User: The target is a Panacea domain-containing protein from Demequina.

Target sequence: MTDARDFDVAQRIYQKLGWVDSWKLQKLTYYAQAWSLAWTGRPIFADRLEAWADGPVAPTLFRVNKYGRDHIHDTRLPDADISRLEPNALAIVDEVVRFYGEFDKPALVNLTHGERPWRAAYQRGKNSLIESVDMYRFYSELAEIGGAVPSRPAMSVDVVNDDVFDAAFEAELPRWTRTLERLAQ

Starting nanobody, numbered sequentially: QVQLQESGGGLVQAGGSLRLSCAASGRLFRNMVMGWFRQAPGKEREFVTAIAPRGGSANYADSVKGRFTISRDNAKNTAYLQMNSLKPEDTAVYYCAGVAMLDFKLLLEEEYWGQGTQVTVSS

Predicted complex (target, then binder):
């Protein structure tokens, strides 16, 4: 399990770019999670991402960084703590900022509207959850095709919780082997 | 999307060794549990071994423990099965398989299989 929060990612984005408007902050936070799933198979945070009319939104971050803060250009998010971001998460956020940080907010909105994870969720209803599986599939495929995508950063494969990861592997393995046995019946 | 290709099968005498390779195409290899299954003539496909995406943990069927070793090289997108002390009952078609692991859970709909490689152990 991860201790990191969506507003920790957003705080790092502010650290790298200075103030950006709340819409752009949301899309960059979304893309950090998306590319973490694609490159590592793991989310940076467990907070929800939802399909709103103007693209993906993290509602917890929205509540913390409401529109009223845009007029004072405040880059300090309540309760944010960048130290909760693992080194791999920091590398991912920094590459997302490098690649997407040049886009203005209308461009980021248009980009996410053209991508399956947002579209699939929005078709289920406004503010529907964007599924991590859809993000994993779509951005993994995008990375494989190549073209205009972020570059996977150099990342350590050393994880702080190797025992937790190994335990998850051992616990999950029977689901794979048992499924084959059931189909064979 | 992901394609798996086995190699290294063949004919070997009992007591001998073989090393199977499974080359994967695609960037998703690092997020996959990799495994080997086998199917002897007239029998159902059975689990042989699997290795975690990072290579830190492996699981073996009781029938192969101490004789077989699974490994992986994520830089080369390749998994390996070292088979030692081979017995005639190890004769089977060996299949490389992979399944994606997302957020500590297997994504069973992202399961991939190779075409198989024949291993024949003669007495």
């Amino acid at each position: 399990m991860t201790d990191a929060r969506d507003f920790d990612v957003a705080q790092r984005i502010y650290q790298k770019l200075g103030w950006v408007d709340s819409w752009k902050l949301q899309k960059l936070t979304y893309y950090a999670q998306a590319w973490s799933l694609a490159w590592t198979g793991r989310p940076i945070f467990a907070d929800r991402l939802e399909a709103w009319a103007d693209g993906p939104v993290a509602p917890t971050l929205f509540r913390v960084n409401k529109y009223g803060r845009d007029h004072i250009h405040d880059t300090r998010l309540p309760d944010a703590d960048i130290s909760r971001l693992e080194p791999n998460a920091l590398a991912i956020v920094d590459e997302v900022v490098r690649f997407y940080g040049e886009f203005d907010k209308p461009a980021l909105v248009n980009l996410t509207h053209g991508e399956r994870p947002w579209r699939a969720a929005y078709q289920r209803g406004k503010n529907s959850l964007i599924e991590s599986v859809d993000m994993y599939r779509f951005y993994s495929e995008l990375a494989e095709i190549g073209g205009a995508v972020p570059s996977r950063p150099a990342m350590s494969v050393d994880v702080v919780n190797d025992d937790v990861f190994d335990a998850a592997f051992e616990a999950e393995l029977p689901r794979w082997t048992r499924t084959l046995e059931r189909l064979a019946q | 999307q992901v394609q798996l290709q086995e190699s290294g099968g063949g004919l070997v005498q009992a007591g001998g060794s073989l090393r199977l390779s499974c080359a994967a195409s695609g960037r998703l290899f690092r997020n996959m549990v990799m495994g080997w299954f086998r199917q002897a003539p007239g029998k159902e496909r059975e689990f042989v071994t699997a290795i975690a995406p990072r290579g830190g943990s492996a699981n073996y069927a009781d029938s192969v423990k101490g004789r077989f070793t699974i490994s992986r090289d994520n830089a080369k997108n390749t998994a390996y099965l070292q088979m030692n002390s081979l017995k005639p009952e190890d004769t089977a078609v060996y299949y490389c398989a992979g399944v994606a692991m997302l957020d500590f859970k297997l994504l069973l709909e992202e399961e991939y299989w190779g075409q198989g490689t024949q291993v024949t152990v003669s007495s």

Model: All structures and binding effects described here come from a prediction model, not from laboratory measurement.

User: What happens with Asn31→Asp in the binder's CDR1 and Leu106→Ile in CDR3?

Model: Predicted binding is sharply reduced. Position 31 trades contact with target Thr40 for a hydrogen bond to Tyr136. Leu106 lies against target Glu172 and Trp176 and hydrogen-bonds through its backbone, whereas isoleucine makes no lasting contact. Either change could be responsible, and the starting design remains the reference.

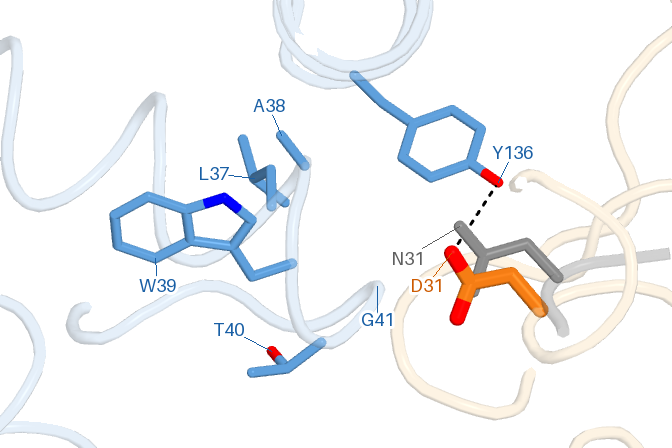
Asn31→Asp near target Thr40 and Tyr136, with the old side chain gray, the new one orange and target residues blue. Dashes in these pictures mark polar contacts in a single prediction; only those that persist from model to model count as bonds in the text.

User: What about Ser57→Lys in CDR2, with Asp103→Ser and Leu106→Arg in CDR3?

Model: This variant is predicted to bind far more weakly, with no reliable placement. In the reference, Asp103 pairs its backbone with target Gly41. Arg106 might be repelled by target Arg175, but the cause is unresolved.

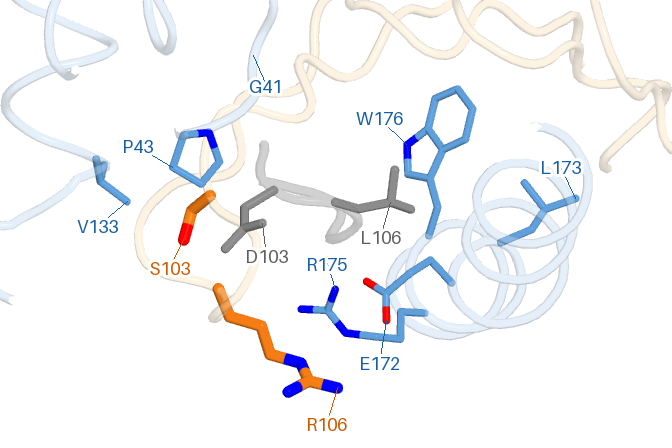
Leu106→Arg and Asp103→Ser overlaid on the reference pose, near target Gly41, Arg175 and Trp176.

User: And Arg54→Glu, Gly56→Arg and Ser57→Lys, all in CDR2?

Model: Predicted binding is improved, and this becomes the reference. Glu54 turns a like-charge encounter with target Arg42 into a salt bridge, though it sits near Asp162. Arg56 reaches target Asp163 and Asp166 with salt bridges that glycine cannot make. Lys57 loses serine's hydrogen bond but lies along target Asp166, Phe169 and Glu170. Better charge matching across the loop probably explains the gain.

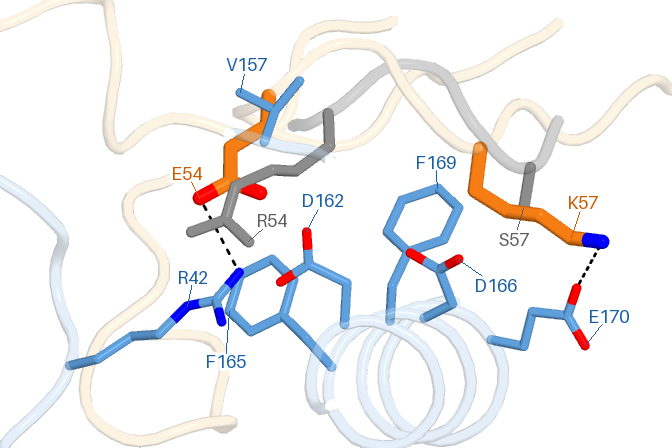
Arg54→Glu and Ser57→Lys with target Arg42, Asp162, Asp166 and Glu170.

User: How do Ala52→Ser in CDR2 and Val99→Ile and Glu110→Ser in CDR3 fare?

Model: Predicted binding is essentially unchanged, so the reference stays. Ser52 and Ile99 preserve contacts with target Phe169 and Trp176, respectively. Ser110 hydrogen-bonds to target Arg137, while the salt bridges from binder positions 109 and 110 disappear, suggesting they are dispensable.

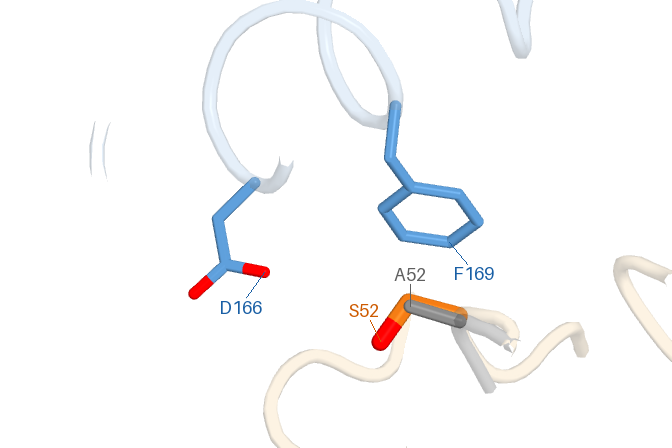
Ala52→Ser beside target Asp166 and Phe169.

User: What do Asn59→Thr in CDR2 and Lys105→Leu in CDR3 do?

Model: The modelled interaction gets much weaker. Thr59 still meets target Leu173, but Leu105 only grazes Glu172, an acidic partner presumably better suited to lysine. Binder Leu107 also leaves target Tyr136.

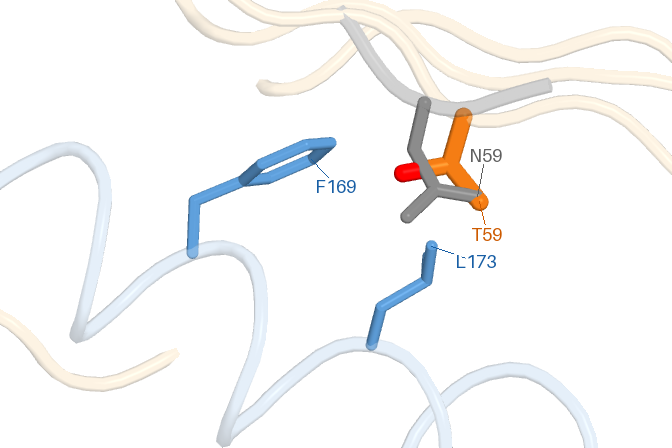
Asn59→Thr beside target Phe169 and Leu173.

User: Suppose CDR1 takes Arg27→Val and Asn31→Gln, and CDR2 takes Arg56→Lys?

Model: That is inferior by the score. Position 27 is marginal either way. The longer Gln31 shifts a hydrogen bond from the target's Gly41 backbone to that of Trp39. Lys56 pairs with target Asp158 instead of Asp163 and Asp166, perhaps a poorer anchor.

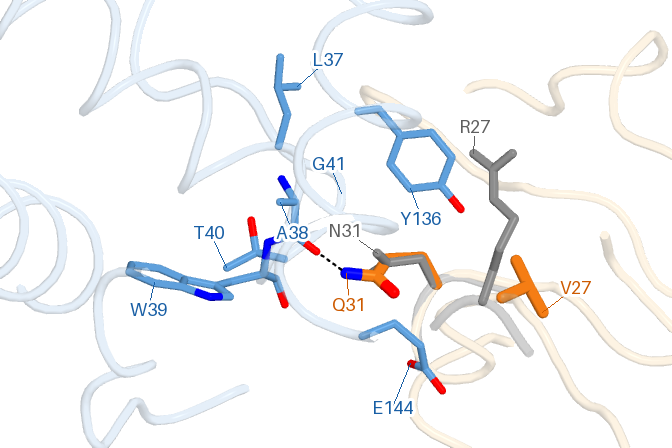
Asn31→Gln and Arg27→Val with target Trp39, Gly41 and Glu144.

User: What about Leu102→Tyr and Glu111→Trp in CDR3?

Model: Predicted binding is greatly reduced. Tyr102 keeps leucine's contacts with target Leu37, Val133 and Tyr136 but leaves Gly41. Trp111 gives up a hydrogen bond to target Trp176 and reaches Leu180 and Leu183. The contacts do not clearly explain so large a drop.

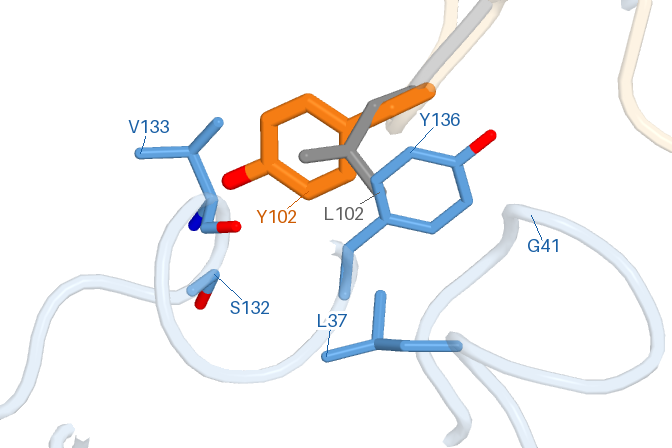
Leu102→Tyr among target Leu37, Gly41, Val133 and Tyr136.

User: And Arg30→Tyr in CDR1 with Lys57→His in CDR2?

Model: The modelled interaction stays about as strong. Tyr30 removes a like-charge pairing with target Arg152 and touches Trp39. His57 keeps lysine's neighbors and hydrogen-bonds to target Glu170. These seemingly helpful features bring no net gain, so neither change is kept.

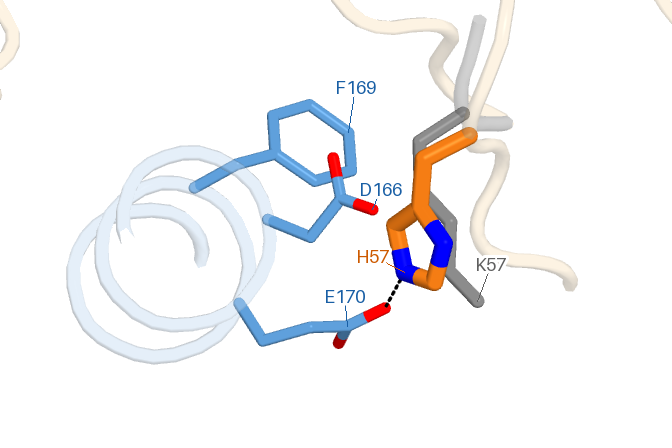
Lys57→His against target Asp166, Phe169 and Glu170.

User: What follows from Leu28→Val in CDR1, plus Ala97→Tyr and Asp103→Gly in CDR3?

Model: This is far inferior by the score. The shorter Val28 hardly reaches target Ser140, and Gly103 keeps the backbone bond but loses target Pro43. Tyr97 hydrogen-bonds to target Trp176, yet the binder shifts and its Val33 leaves that ring, possibly displaced by the added bulk.

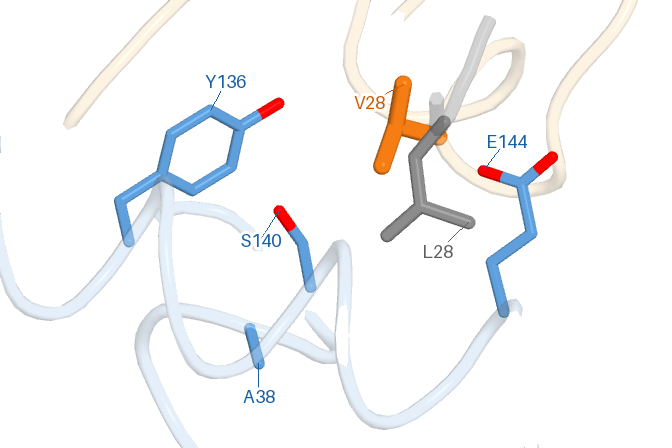
Leu28→Val near target Tyr136 and Ser140.

User: How about Asn31→Gln, Glu54→Ser and Asp103→Leu, one in each loop?

Model: The variant is predicted to bind much more weakly. Gln31 loses target Gly41 and Tyr136, and Ser54 swaps the Arg42 salt bridge for a hydrogen bond to target Asp166. Leu103 adds contacts with target Leu37 and Ser132, which apparently do not compensate.

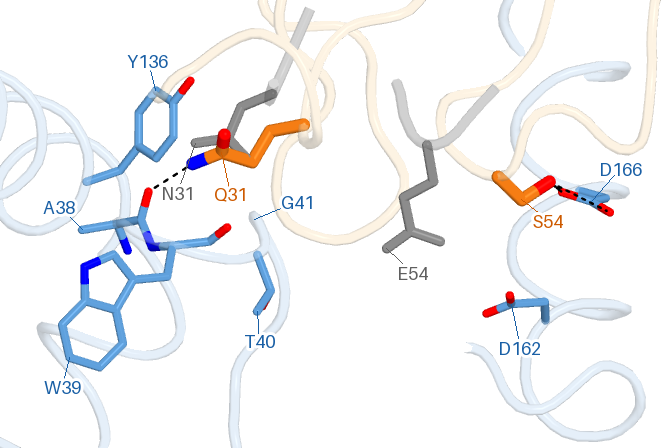
Asn31→Gln and Glu54→Ser with target Gly41, Tyr136 and Asp166.

User: What of Arg30→Gln in CDR1, with Leu102→Ser and Phe104→Tyr in CDR3?

Model: Predicted binding is severely reduced, and the model cannot place the binder with confidence. Reference Leu102 nestles among target Leu37, Val133 and Tyr136, and Phe104 meets Phe165 and Ala168. More polar side chains may suit these greasy surfaces poorly.

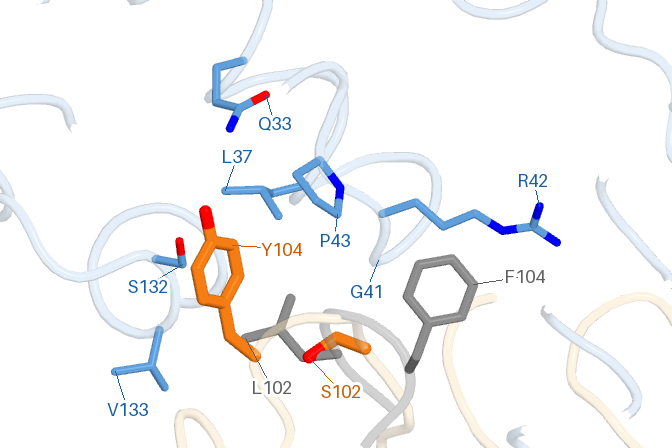
Phe104→Tyr and Leu102→Ser overlaid on the reference pose, near target Leu37, Arg42 and Val133.

User: And Gly35→Asn, Lys57→Ser and Asp103→Tyr, again one per loop?

Model: The modelled interaction gets far weaker, with no trustworthy pose. Ser57 is accommodated in the starting design, so suspicion leans toward added bulk at position 35, near target Trp176, or at 103, near Pro43.

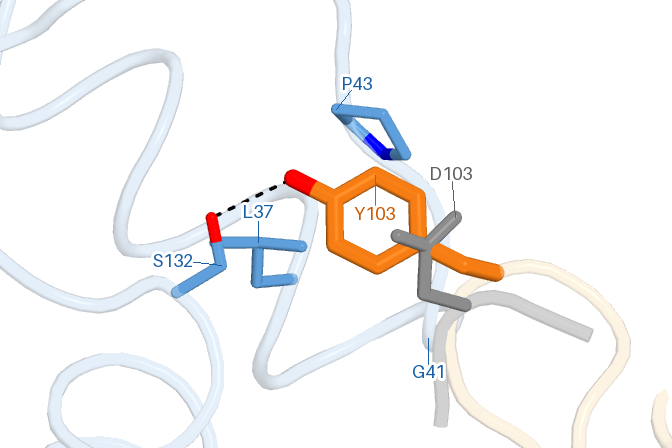
Asp103→Tyr near target Gly41 and Pro43.

User: What do Ala52→Gly in CDR2 and Phe104→Gly and Leu106→Ile in CDR3 give?

Model: Weaker predicted binding. Gly52 retains little contact with target Phe169, and Gly104 little with Phe165 and Ala168. Ile106 stays against target Glu172 and Trp176 here, so lost hydrophobic surface at the glycines is a plausible cause.

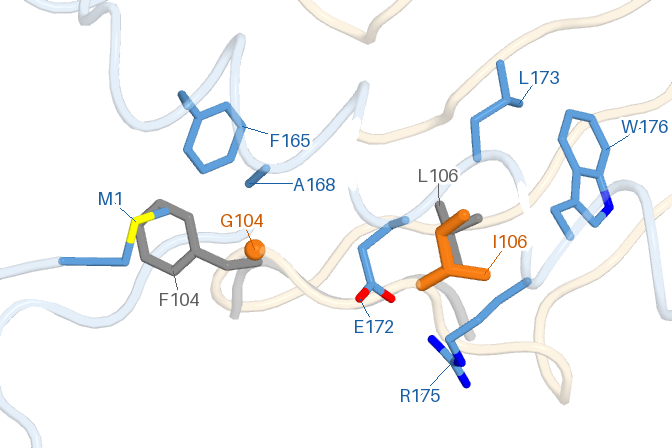
Leu106→Ile and Phe104→Gly with target Phe165, Ala168, Glu172 and Trp176.

User: How does Asn31→Tyr in CDR1 do alongside Lys57→Leu in CDR2?

Model: Predicted binding is heavily reduced. Tyr31 bonds to the target's Trp39 backbone but loses asparagine's bonds to Ala38 and Gly41. Leu57 keeps the same neighbors while placing a nonpolar group between target Asp166 and Glu170. Both could contribute.

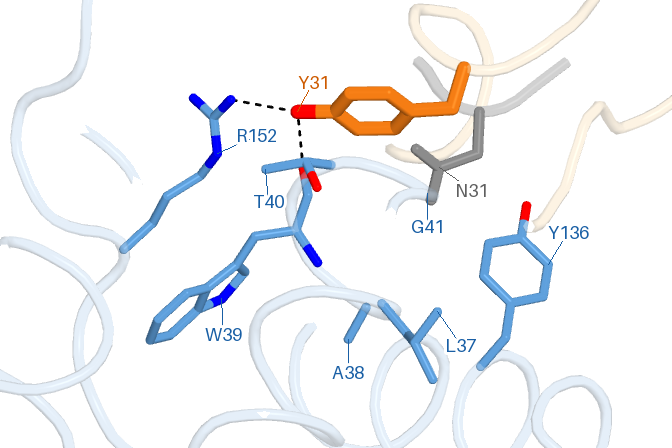
Asn31→Tyr with target Ala38, Trp39 and Gly41.

User: What about Ala52→Met and Pro53→Glu in CDR2?

Model: The pair is inferior by the score. Met52 extends from target Phe169 to Phe165, and Glu53 exchanges proline's Phe165 contact for a salt bridge to Arg42. However, binder Arg56 approaches that same arginine and Lys57 leaves target Phe169, suggesting a disturbed loop.

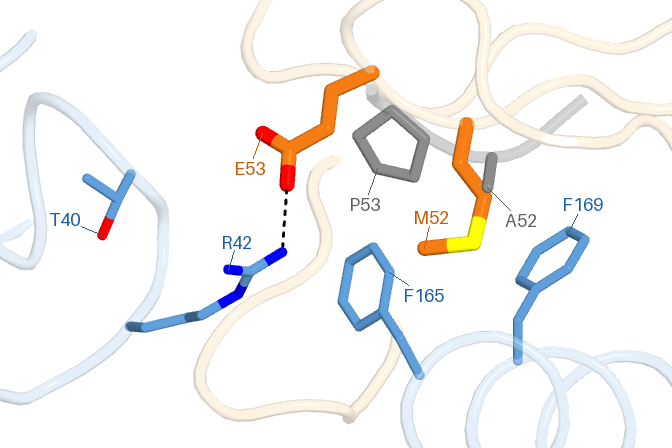
Ala52→Met and Pro53→Glu with target Arg42, Phe165 and Phe169.

User: And Leu28→Ser and Gly35→Leu in CDR1, with Arg56→Gly in CDR2?

Model: The modelled interaction gets weaker. Ser28 hydrogen-bonds to target Ser140 and Leu35 reaches Phe169 and Trp176, but the pose shifts and Gly56 forfeits arginine's salt bridges. Crowding and lost charge pairing may both matter.

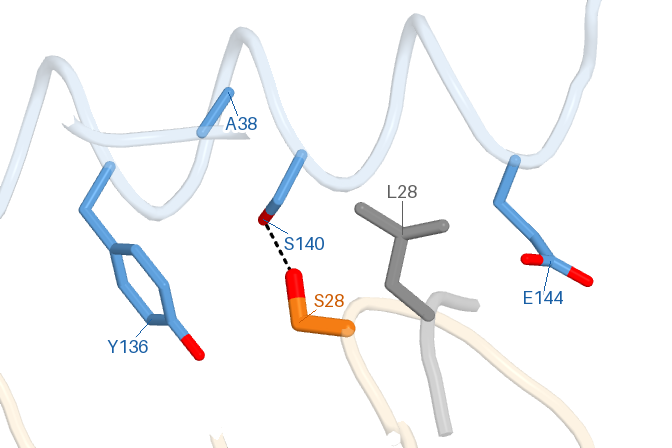
Leu28→Ser near target Tyr136 and Ser140.

User: What happens with Val99→Ala and Glu111→Ile in CDR3?

Model: This variant is predicted to bind more tightly and becomes the reference. The smaller Ala99 still touches target Trp176, and Ile111 replaces glutamate's hydrogen bond to that ring with nonpolar contact. Together they may fit it better, despite binder Glu109 losing its salt bridge to target Arg137.

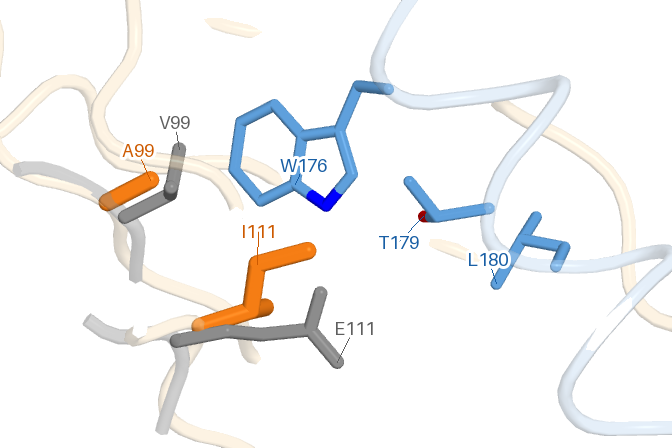
Glu111→Ile and Val99→Ala with target Trp176, Thr179 and Leu180.

User: Which design is best overall?

Model: That one, whose modelled interface is confident. It carries Arg54→Glu, Gly56→Arg, Ser57→Lys, Val99→Ala and Glu111→Ile.

Final sequence: QVQLQESGGGLVQAGGSLRLSCAASGRLFRNMVMGWFRQAPGKEREFVTAIAPEGRKANYADSVKGRFTISRDNAKNTAYLQMNSLKPEDTAVYYCAGAAMLDFKLLLEEIYWGQGTQVTVSS

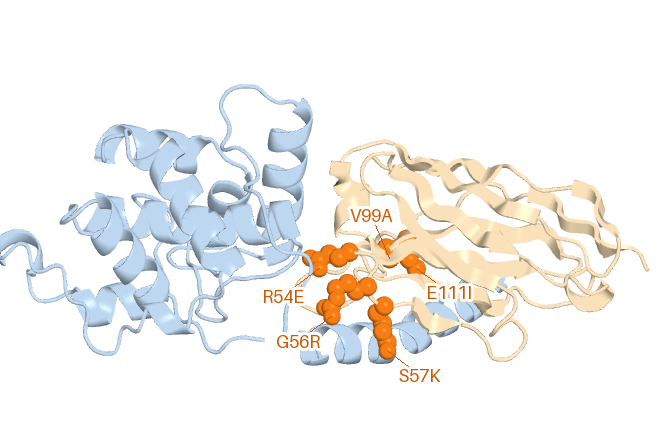
The final complex, with the target pale blue, the binder pale orange and side chains that differ from the start as orange spheres.

User: What does this target want from a binder?

Model: Every variant combines changes, so individual preferences are inferences. The predictions favor nonpolar cover for the target's Phe165, Phe169 and Trp176, supplied by binder Val33, Pro53, Met101, Phe104, Leu106 and Ile111, with small residues at 35, 52, 97 and 99. They also favor Leu102 against target Val133 and Tyr136, Asp103 pairing its backbone with Gly41, Asn31 bonding to the Ala38 backbone, and Lys105 beside Glu172.

In CDR2, they favor Arg56 and lysine or histidine at 57 facing the target's acidic patch. Glu54 avoids the like-charge pairing with target Arg42, although its salt bridge is absent from the final model.

They argue against replacing Asn31 or Asp103, adding bulk at 35 or 97, and stripping hydrophobic side chains from 102 or 104. Extra contacts alone do not ensure better predicted binding, especially when the pose shifts to make room.